Reworking a minibinder against a RelE/ParE family toxin, one step at a time

The target is a type II toxin-antitoxin system toxin of the RelE/ParE family, from Bacteroidaceae, and the sequence here may be one domain of it. Toxins of this kind are normally held in check by a partner antitoxin. The binder is a 69-residue minibinder.

Target sequence: MAEIIWTRRANHERIAPLSYVEKTFGIRTAERIYERTNSFIHALTAHPFLGSPEPLLENRRTEYRSLVIHKHTKLIYRIQADKIFIVDLWDTRREPSHLIRRIRGK

Starting binder sequence: MIKLKKSKDPDVVAVLNVFPGGKPIYVNFGDDEEYVRRNLRLVRRILKRNGKEEEFKEIVKKIKEYEAQ

Predicted starting complex, target first:
């Protein structure tokens, strides 16, 4: 089972939208989204290649992968040995250049 | 199972991996207080709804032990 490591950005992008979700759609909806994200992360521990190479980051020296976890949300991650780094939860409605600038890898 | 991760990378947050009743919970801490509070609030609610409130108390205990190191 791979170890999960969260970047600060990924943690912020996970938590910040949930306050809006709670206010707009109720706390139970926010809980379901939180749980759904956890389930996808857990699946990655057993199946690190479940996501696909992320086209917006294909020029990087590190292979970034993505997995759609909600209607407009991609989980962006990279694999290093027995570790999976969760680097972003990306809103696919935003300008692609924004993701490129946020993920500054080799 | 509860694991704490220390990292050299200042952009990495500490994560507590918890699997109560087979449902994974990733408690991120070692970040801004507001984000830690929001995360723990959701974790507590989920654990309570699944009858695992005692596991939440253990999570808080482990975080305090980590901070005291």
């Amino acid at each position: 089972m791979a170890e999960i490591i969260w970047t600060r950005r990924a943690n912020h992008e996970r938590i910040a939208p949930l306050s809006y979700v709670e206010k707009t759609f109720g706390i139970r909806t926010a809980e379901r989204i939180y749980e759904r994200t956890n389930s996808f992360i857990h699946a990655l521990t057993a199946h690190p290649f479940l996501g696909s190479p992320e086209p917006l980051l294909e020029n990087r020296r590190t292979e970034y992968r993505s997995l759609v976890i909600h209607k407009h949300t991609k989980l962006i991650y990279r694999i290093q040995a027995d570790k999976i780094f969760i680097v972003d939860l990306w809103d696919t409605r935003r300008e692609p250049s924004h993701l490129i600038r946020r993920i500054r890898g080799k | 199972m509860i694991k704490l991760k220390k990292s050299k990378d200042p952009d990495v947050v500490a994560v507590l991996n918890v699997f109560p009743g087979g449902k994974p919970i990733y408690v991120n801490f070692g970040d801004d207080e507001e984000y830690v509070r929001r995360n723990l609030r959701l974790v507590r609610r989920i654990l309570k709804r699944n009858g695992k409130e005692e596991e939440f108390k253990e999570i808080v205990k482990k975080i305090k032990e980590y901070e005291a190191q």

The site on the target combines a strand (E3, I4, I5, W6) with helical residues running from R8 to T45. It offers greasy and aromatic surface at W6, I15 and Y34, polar groups at N11, H12 and N38, and a charged patch where E22, E31 and E35 lie near R28. In the starting model, the binder's loops and strands covered the target's strand and the R8/N11 region, while its first helix lay along I15, Y34 and the acidic residues.

Each step below was tried on the best design so far, which I call the baseline. All the gains, losses and ties described here, like the structures themselves, come from computation and not from measurement.

1. The first step made the substitution N28G, on the binder's third strand. The variant is expected to be a far weaker binder, so the starting design stayed the baseline. N28 had packed against the target's W6 and N11 and hydrogen-bonded to N11. With glycine, the model gave no placement firm enough to compare contacts. A likely reason is that glycine has no side chain with which to replace either interaction.

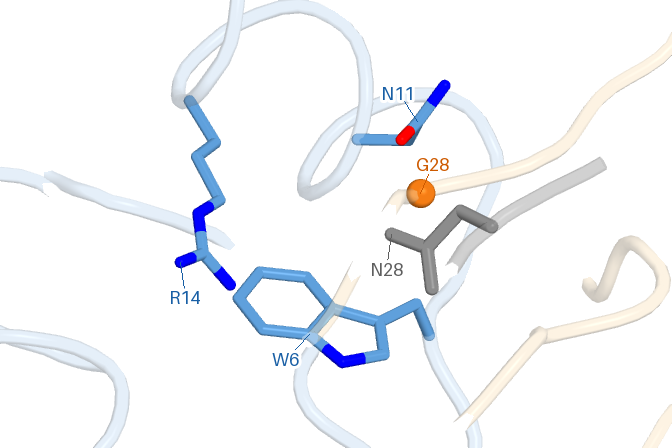
Close-up of N28G, with the old side chain in gray, the new one in orange and the target's W6, N11 and R14 in blue. Dashes in these pictures mark polar contacts in a single prediction; the discussion ignores those that don't recur across predictions.

2. This step combined F19L, in a loop, with Y35N, on the first helix. Together they are expected to give a weaker binder, and the baseline did not change. F19 had rested on the target's H42, and L19 held no steady contact. Y35 had packed against H12, I15 and A16; N35 kept I15 and A16 and hydrogen-bonded to H12. The binder's V13 and V15 also lost contacts with W6. Swapping two aromatic side chains for smaller ones probably cost nonpolar contact, though the pair cannot be separated.

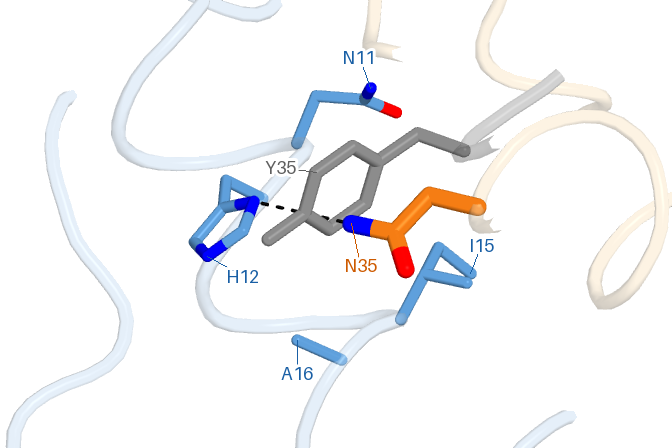
Close-up of Y35N, with the target's N11, H12, I15 and A16.

3. Here V15T, on the second strand, was paired with Y35L, on the first helix. A stronger binder is expected, and this design became the new baseline. V15 had packed against the target's W6, while T15 made only marginal contact there. L35 still packed against H12 and I15 but no longer against A16. Elsewhere, the binder's Y26 gained packing on W6 and a backbone hydrogen bond to R14, and G30 gained a backbone hydrogen bond to R8. Leucine's nonpolar side chain plausibly suits I15, but the contacts do not show which substitution helped.

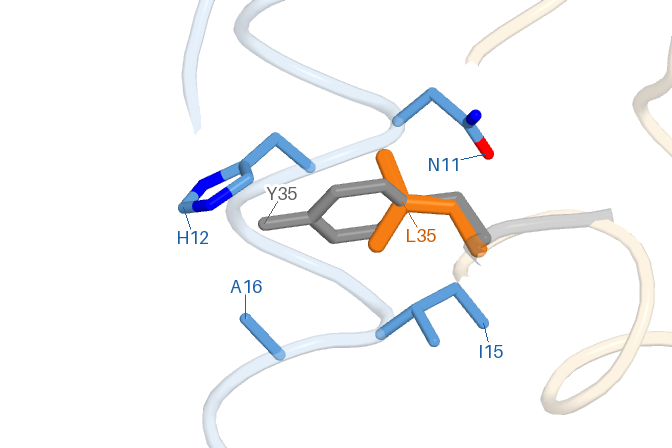
Close-up of Y35L, with the target's N11, H12, I15 and A16.

4. L42V, on the first helix, was tried alone. It is expected to make a weaker binder, so the baseline was kept. L42 had packed against the target's Y34; V42 turned up against L18, S19 and E22 instead. Away from the substitution, F19 lost H42 and P24 lost its backbone hydrogen bond to N38, while Y26 gained a hydrogen bond to H42. Valine is smaller than leucine, which may be why contact with the Y34 ring was lost.

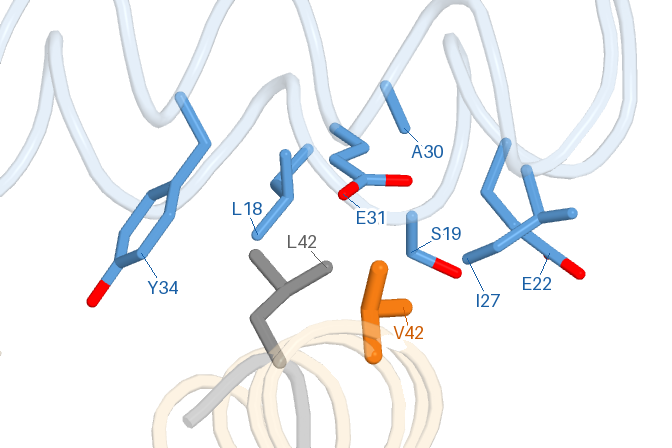
Close-up of L42V, with the target's L18, S19, E22, I27, A30, E31 and Y34.

5. The next substitution was R49A, further along the same helix. The result is expected to be a far weaker binder, and the baseline stood. R49 had formed salt bridges with the target's E31 and E35, despite sitting close to the like-charged R28. A49 had only a backbone hydrogen bond to R28. The binder's R45 picked up a salt bridge with E22, which evidently did not compensate. The simplest inference is that this charged patch favors a charged partner, and alanine has no charge to offer.

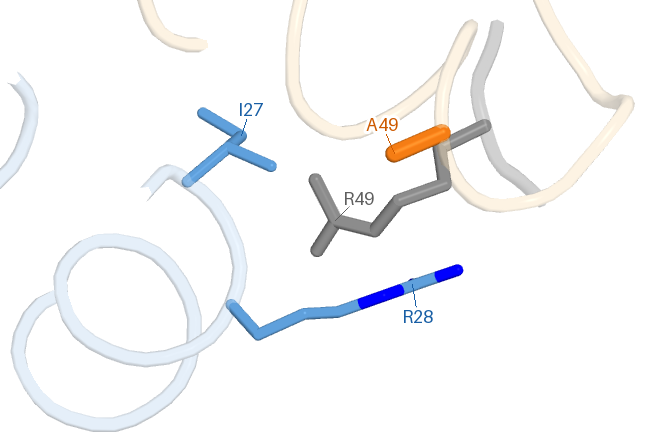
Close-up of R49A, with the old binder laid onto the new pose and the target's I27 and R28.

6. Y26A and N28W, both on the third strand, came together. This pair is expected to bind far more weakly, so it was not carried forward. Y26 had packed against the target's I4, W6, N38 and I41, with backbone hydrogen bonds to R14 and Y34; A26 was left with only marginal contacts. W28 still packed on W6 and N11, and its side chain hydrogen-bonded to the backbone of W6, but the hydrogen bond to N11 was gone. Alanine is probably too small to cover what tyrosine covered, although the share owed to each substitution is unknown.

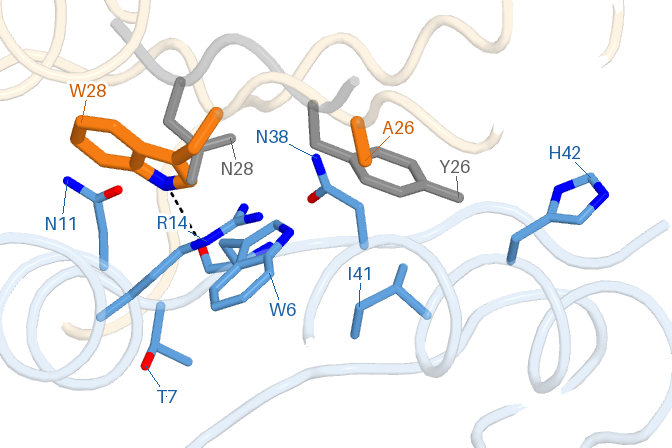
Close-up of Y26A and N28W, with the target's W6, T7, N11, R14, N38, I41 and H42.

7. I25W put a much larger side chain on the third strand. It is expected to be a weaker binder, and the baseline remained in place. I25 had made only slight contact with the target's Y34 and N38, whereas W25 packed against both. The losses came from nearby loop residues: F19 no longer packed on H42, and P24 lost both its packing and its backbone hydrogen bond to N38. The bulk of tryptophan may have displaced those neighbors.

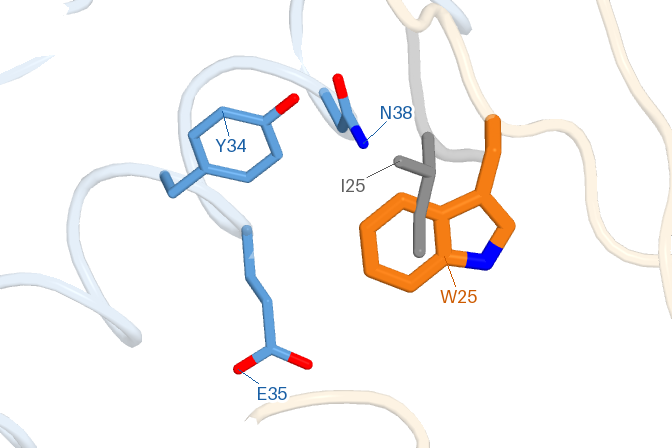
Close-up of I25W, with the target's Y34, E35 and N38.

8. N28H was joined with R49Q, on the first helix. A far weaker binder is expected, and the baseline was unchanged. H28 packed on the target's W6, N11 and R14 and hydrogen-bonded to W6, but not to N11. Q49 only grazed I27, R28 and E31, without the salt bridges to E31 and E35. Y26 and G30 also lost contacts with W6, R14 and R8. Glutamine is polar but uncharged, which probably matters in this patch; the histidine's own effect cannot be read from the pair.

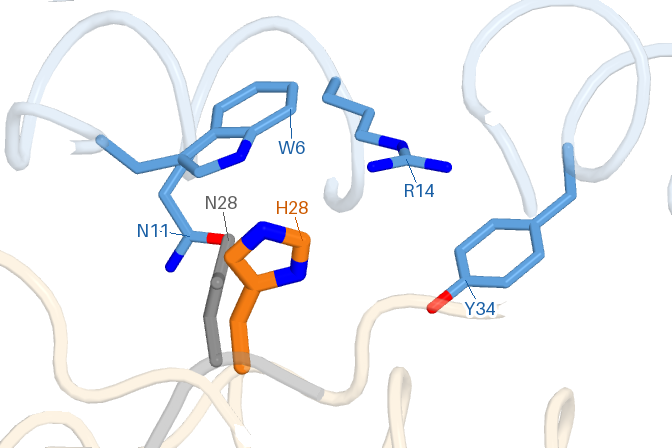
Close-up of N28H, with the target's W6, N11, R14 and Y34.

9. N17I, on the second strand, was a single substitution. It is expected to be a stronger binder and became the new baseline. Neither N17 nor I17 held a steady contact with the target. Elsewhere, I25 gained packing on Y34 and Y26 a backbone hydrogen bond to N38, while P24 lost its contacts with N38 and I46 lost E31. These shifts are mixed, and they don't explain the gain.

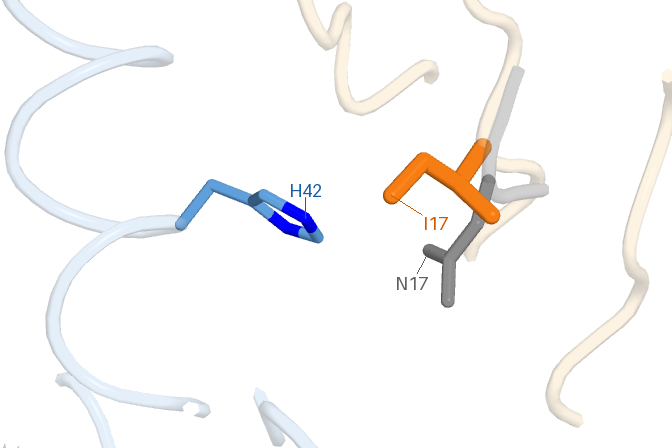
Close-up of N17I, with the target's H42.

10. K5V, on the first strand, was combined with K6V in the adjoining loop. The pair is expected to be a stronger binder again, and it replaced the baseline. K5 had packed against the target's E3, and V5 did the same; position 6 had no steady contact before or after. I46 regained E31, while I25 lost Y34 and Y26 lost its backbone hydrogen bond to N38. In the starting model K5 also lay near the target's K83, so removing positive charge may have eased some repulsion, but the contacts alone do not settle it.

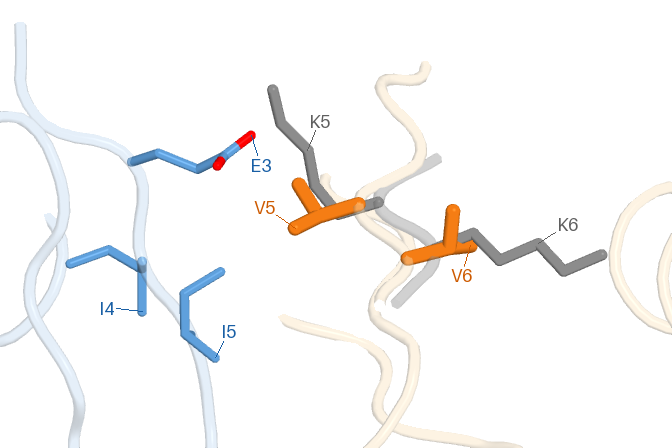
Close-up of K5V and K6V, with the target's E3, I4 and I5.

11. V12A and D31Q, both in loops, were made together. No real change in binding is expected, and the baseline stayed. V12 had packed on the target's I5 and W6, where A12 made only faint contact. D31 had formed a salt bridge with R8 and a hydrogen bond to N11; Q31 kept the latter, packed on R8 and hydrogen-bonded to its backbone. The binder's S7 gained I5, and D9 gained F85 and a salt bridge with R78. Those additions may have offset the losses.

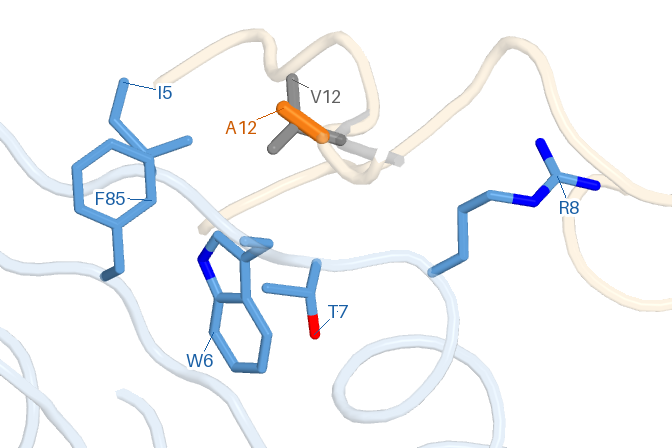
Close-up of V12A, with the target's I5, W6, T7, R8 and F85.

12. V12A returned, this time with R41K on the first helix. The variant is expected to bind about as well as the baseline, which was kept. A12 again made only faint contact with I5, W6 and T7, and S7 and D9 gained the same contacts as in the previous step. K41 preserved the salt bridge that R41 had made with the target's E22, as its matching positive charge would suggest. I46 lost its packing on E31.

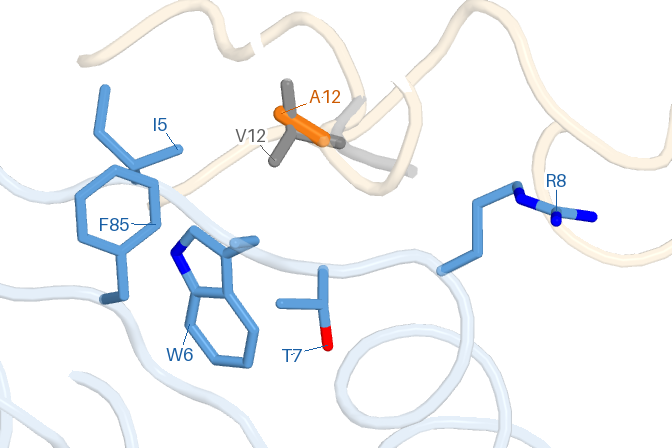
Close-up of V12A in the variant that also carried R41K, with the target's I5, W6, T7, R8 and F85.

13. L16V, on the second strand, was paired with D31Q. This step is expected to be neutral, so the baseline did not move. Position 16 had no steady target contact with either side chain. Q31 again gave up the salt bridge with R8 but packed on it, hydrogen-bonded to its backbone and kept the hydrogen bond to N11. Glutamine's polar side chain may be an adequate stand-in for aspartate here.

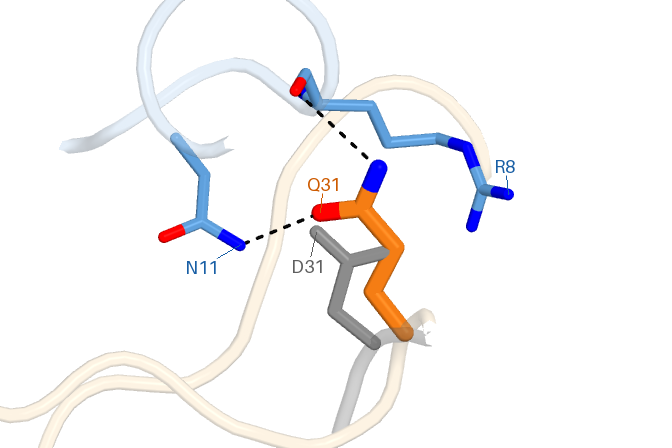
Close-up of D31Q, with the target's R8 and N11.

14. V12A was next combined with N39A, on the first helix. Predicted binding is roughly level with the baseline, which was retained. N39 had packed on the target's I15 and Y34 and hydrogen-bonded to Y34; A39 made only slight contact with them. D31 lost its hydrogen bond to N11 and I46 its packing on Y34. In return, S7 gained I5, D9 gained F85, and D11 formed a salt bridge with R8. These gains may have balanced the losses.

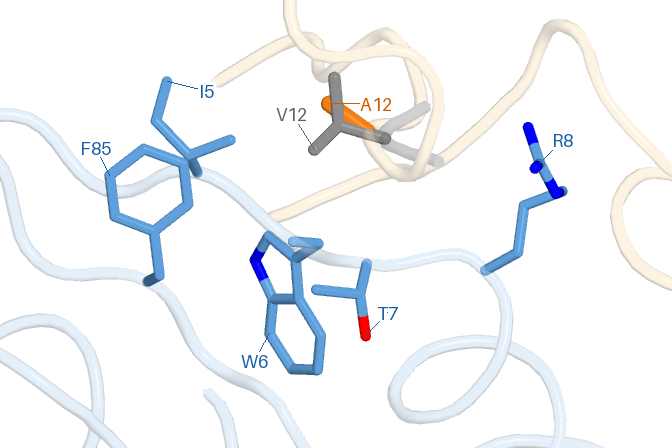
Close-up of V12A in the variant that also carried N39A, with the target's I5, W6, T7, R8 and F85.

15. Y26W and N28F changed two nearby positions on the third strand at once. They are expected to yield a weaker binder, and the baseline held. W26 kept the packing on the target's I4, W6, N38 and I41 and the backbone hydrogen bond to R14, but lost the one to Y34. F28 packed on N11 and I15, giving up W6 and the hydrogen bond to N11. Phenylalanine's nonpolar side chain cannot replace that hydrogen bond, which probably contributed.

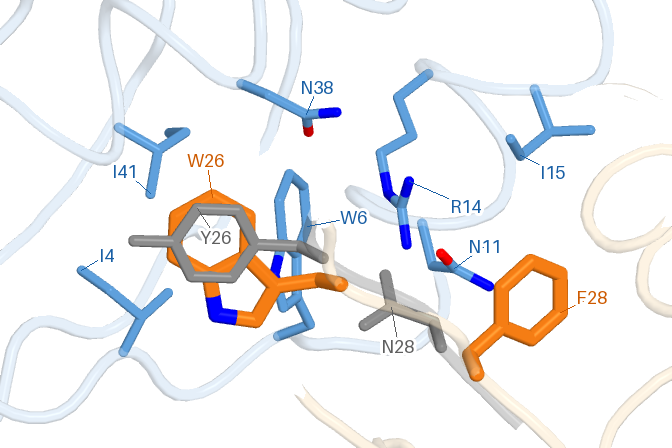
Close-up of Y26W and N28F, with the target's I4, W6, N11, R14, I15, N38 and I41.

16. V12I was made alongside R49E, a reversal of charge. Little or no difference in binding is expected, and the baseline was left alone. I12 packed on the target's I5, T7 and F85 in place of I5 and W6. E49 gave up the salt bridges with E31 and E35 and formed one with R28, though it sat close to the like-charged E31. The mixed charges on this patch may let either sign find a partner.

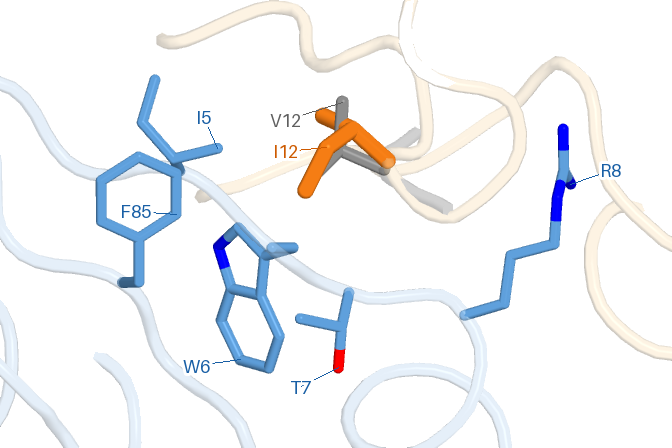
Close-up of V12I, with the target's I5, W6, T7, R8 and F85.

17. R41K was then tested by itself. It is expected to match the baseline, which stayed as it was. K41 made the same salt bridge with the target's E22 as R41 had, and L42 gained packing on E31. Keeping the positive charge probably accounts for the tie.

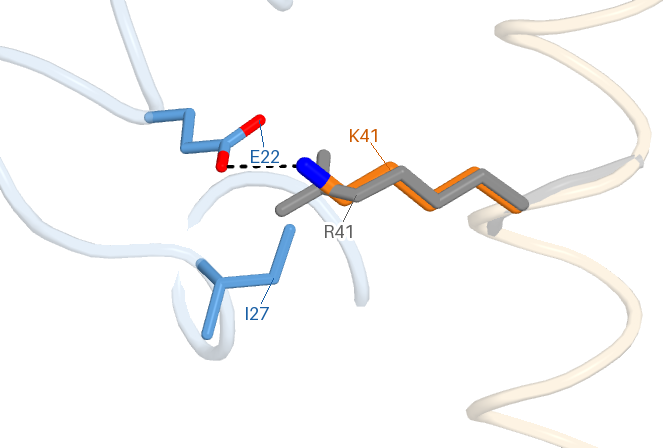
Close-up of R41K, with the target's E22 and I27.

18. P24N, in a loop, was combined with L35P, on the first helix. A far weaker binder is expected, and the baseline was not replaced. N24 packed on and hydrogen-bonded to the target's H42, but the backbone hydrogen bond to N38 was lost. P35 kept H12 and lost I15. K3 gained a salt bridge with E3. Proline generally disrupts helices, so it is a plausible culprit, though the pair was never split.

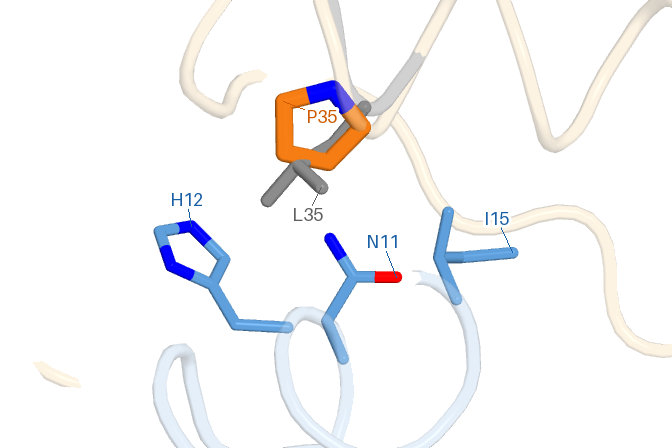
Close-up of L35P, with the target's N11, H12 and I15.

19. N39K, on the first helix, was a single substitution. It is expected to be a far weaker binder, and the baseline remained. N39 had packed on the target's I15 and Y34 and hydrogen-bonded to Y34. For K39 the model offered no trustworthy placement, so its contacts are unknown. Since alanine was tolerated here alongside V12A, the trouble may lie less in losing asparagine than in adding a long, charged side chain.

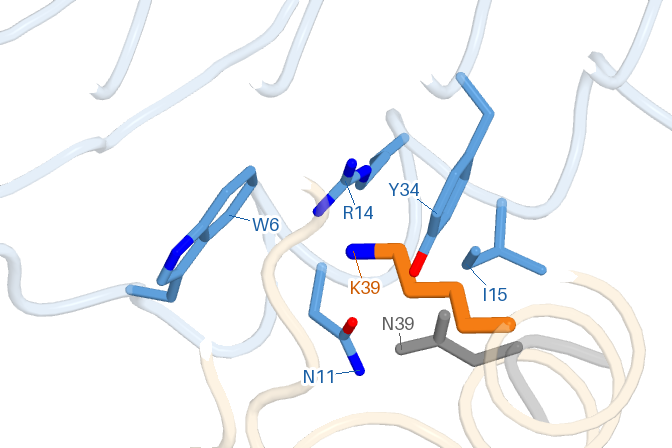
Close-up of N39K, with the variant laid onto the earlier design's pose and the target's W6, N11, R14, I15 and Y34.

The best design overall was therefore the baseline set at step 10, carrying K5V/K6V/V15T/N17I/Y35L relative to the start. It is expected to be a far stronger binder than the starting design, and its modelled interface is a confident one.

Final binder sequence: MIKLVVSKDPDVVATLIVFPGGKPIYVNFGDDEELVRRNLRLVRRILKRNGKEEEFKEIVKKIKEYEAQ

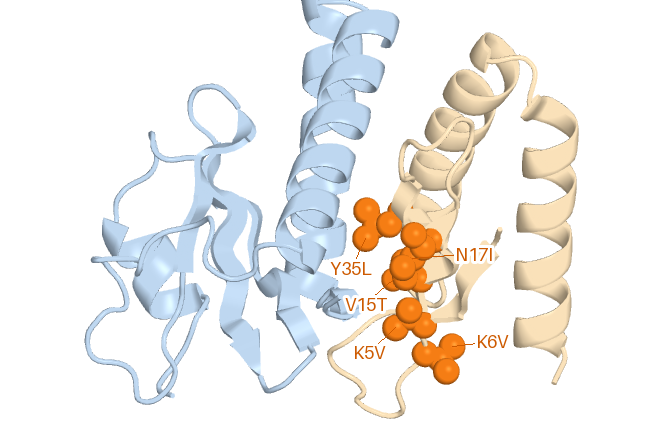
The whole final complex, with the target in pale blue, the binder in pale orange, and the side chains that differ from the start shown as orange spheres.

What does this target want from a binder? On the third strand, the predictions favor N28, a compact polar side chain that meets both W6 and N11. Glycine alone was far weaker, and histidine, tryptophan and phenylalanine all fell short in pairs. Y26 beside it covers I4, W6, N38 and I41; alanine and tryptophan did worse there, but always with a change at 28. Tryptophan at 25 is best avoided.

On the first helix, the predictions favor leucine at 35, facing H12 and I15, and at 42, against Y34. Valine at 42 was weaker on its own; asparagine and proline at 35 came in losing pairs. Position 41 wants a positive charge for E22, and lysine served as well as arginine. Position 49 appears to want a charge: alanine was far weaker, glutamine failed in a pair, and glutamate was tolerated alongside V12I. Lysine at 39 should be avoided.

The loops look more forgiving. Alanine or isoleucine at 12 and glutamine at 31 were neutral in every pair tried. Nonpolar residues at 5, 6 and 17 came with predicted gains, but 5 and 6 changed together and the contacts don't explain the benefit at 17. That is a useful caution: a residue that never touches the target can still shift the prediction, and a new contact, like that of W25, does not guarantee a better one.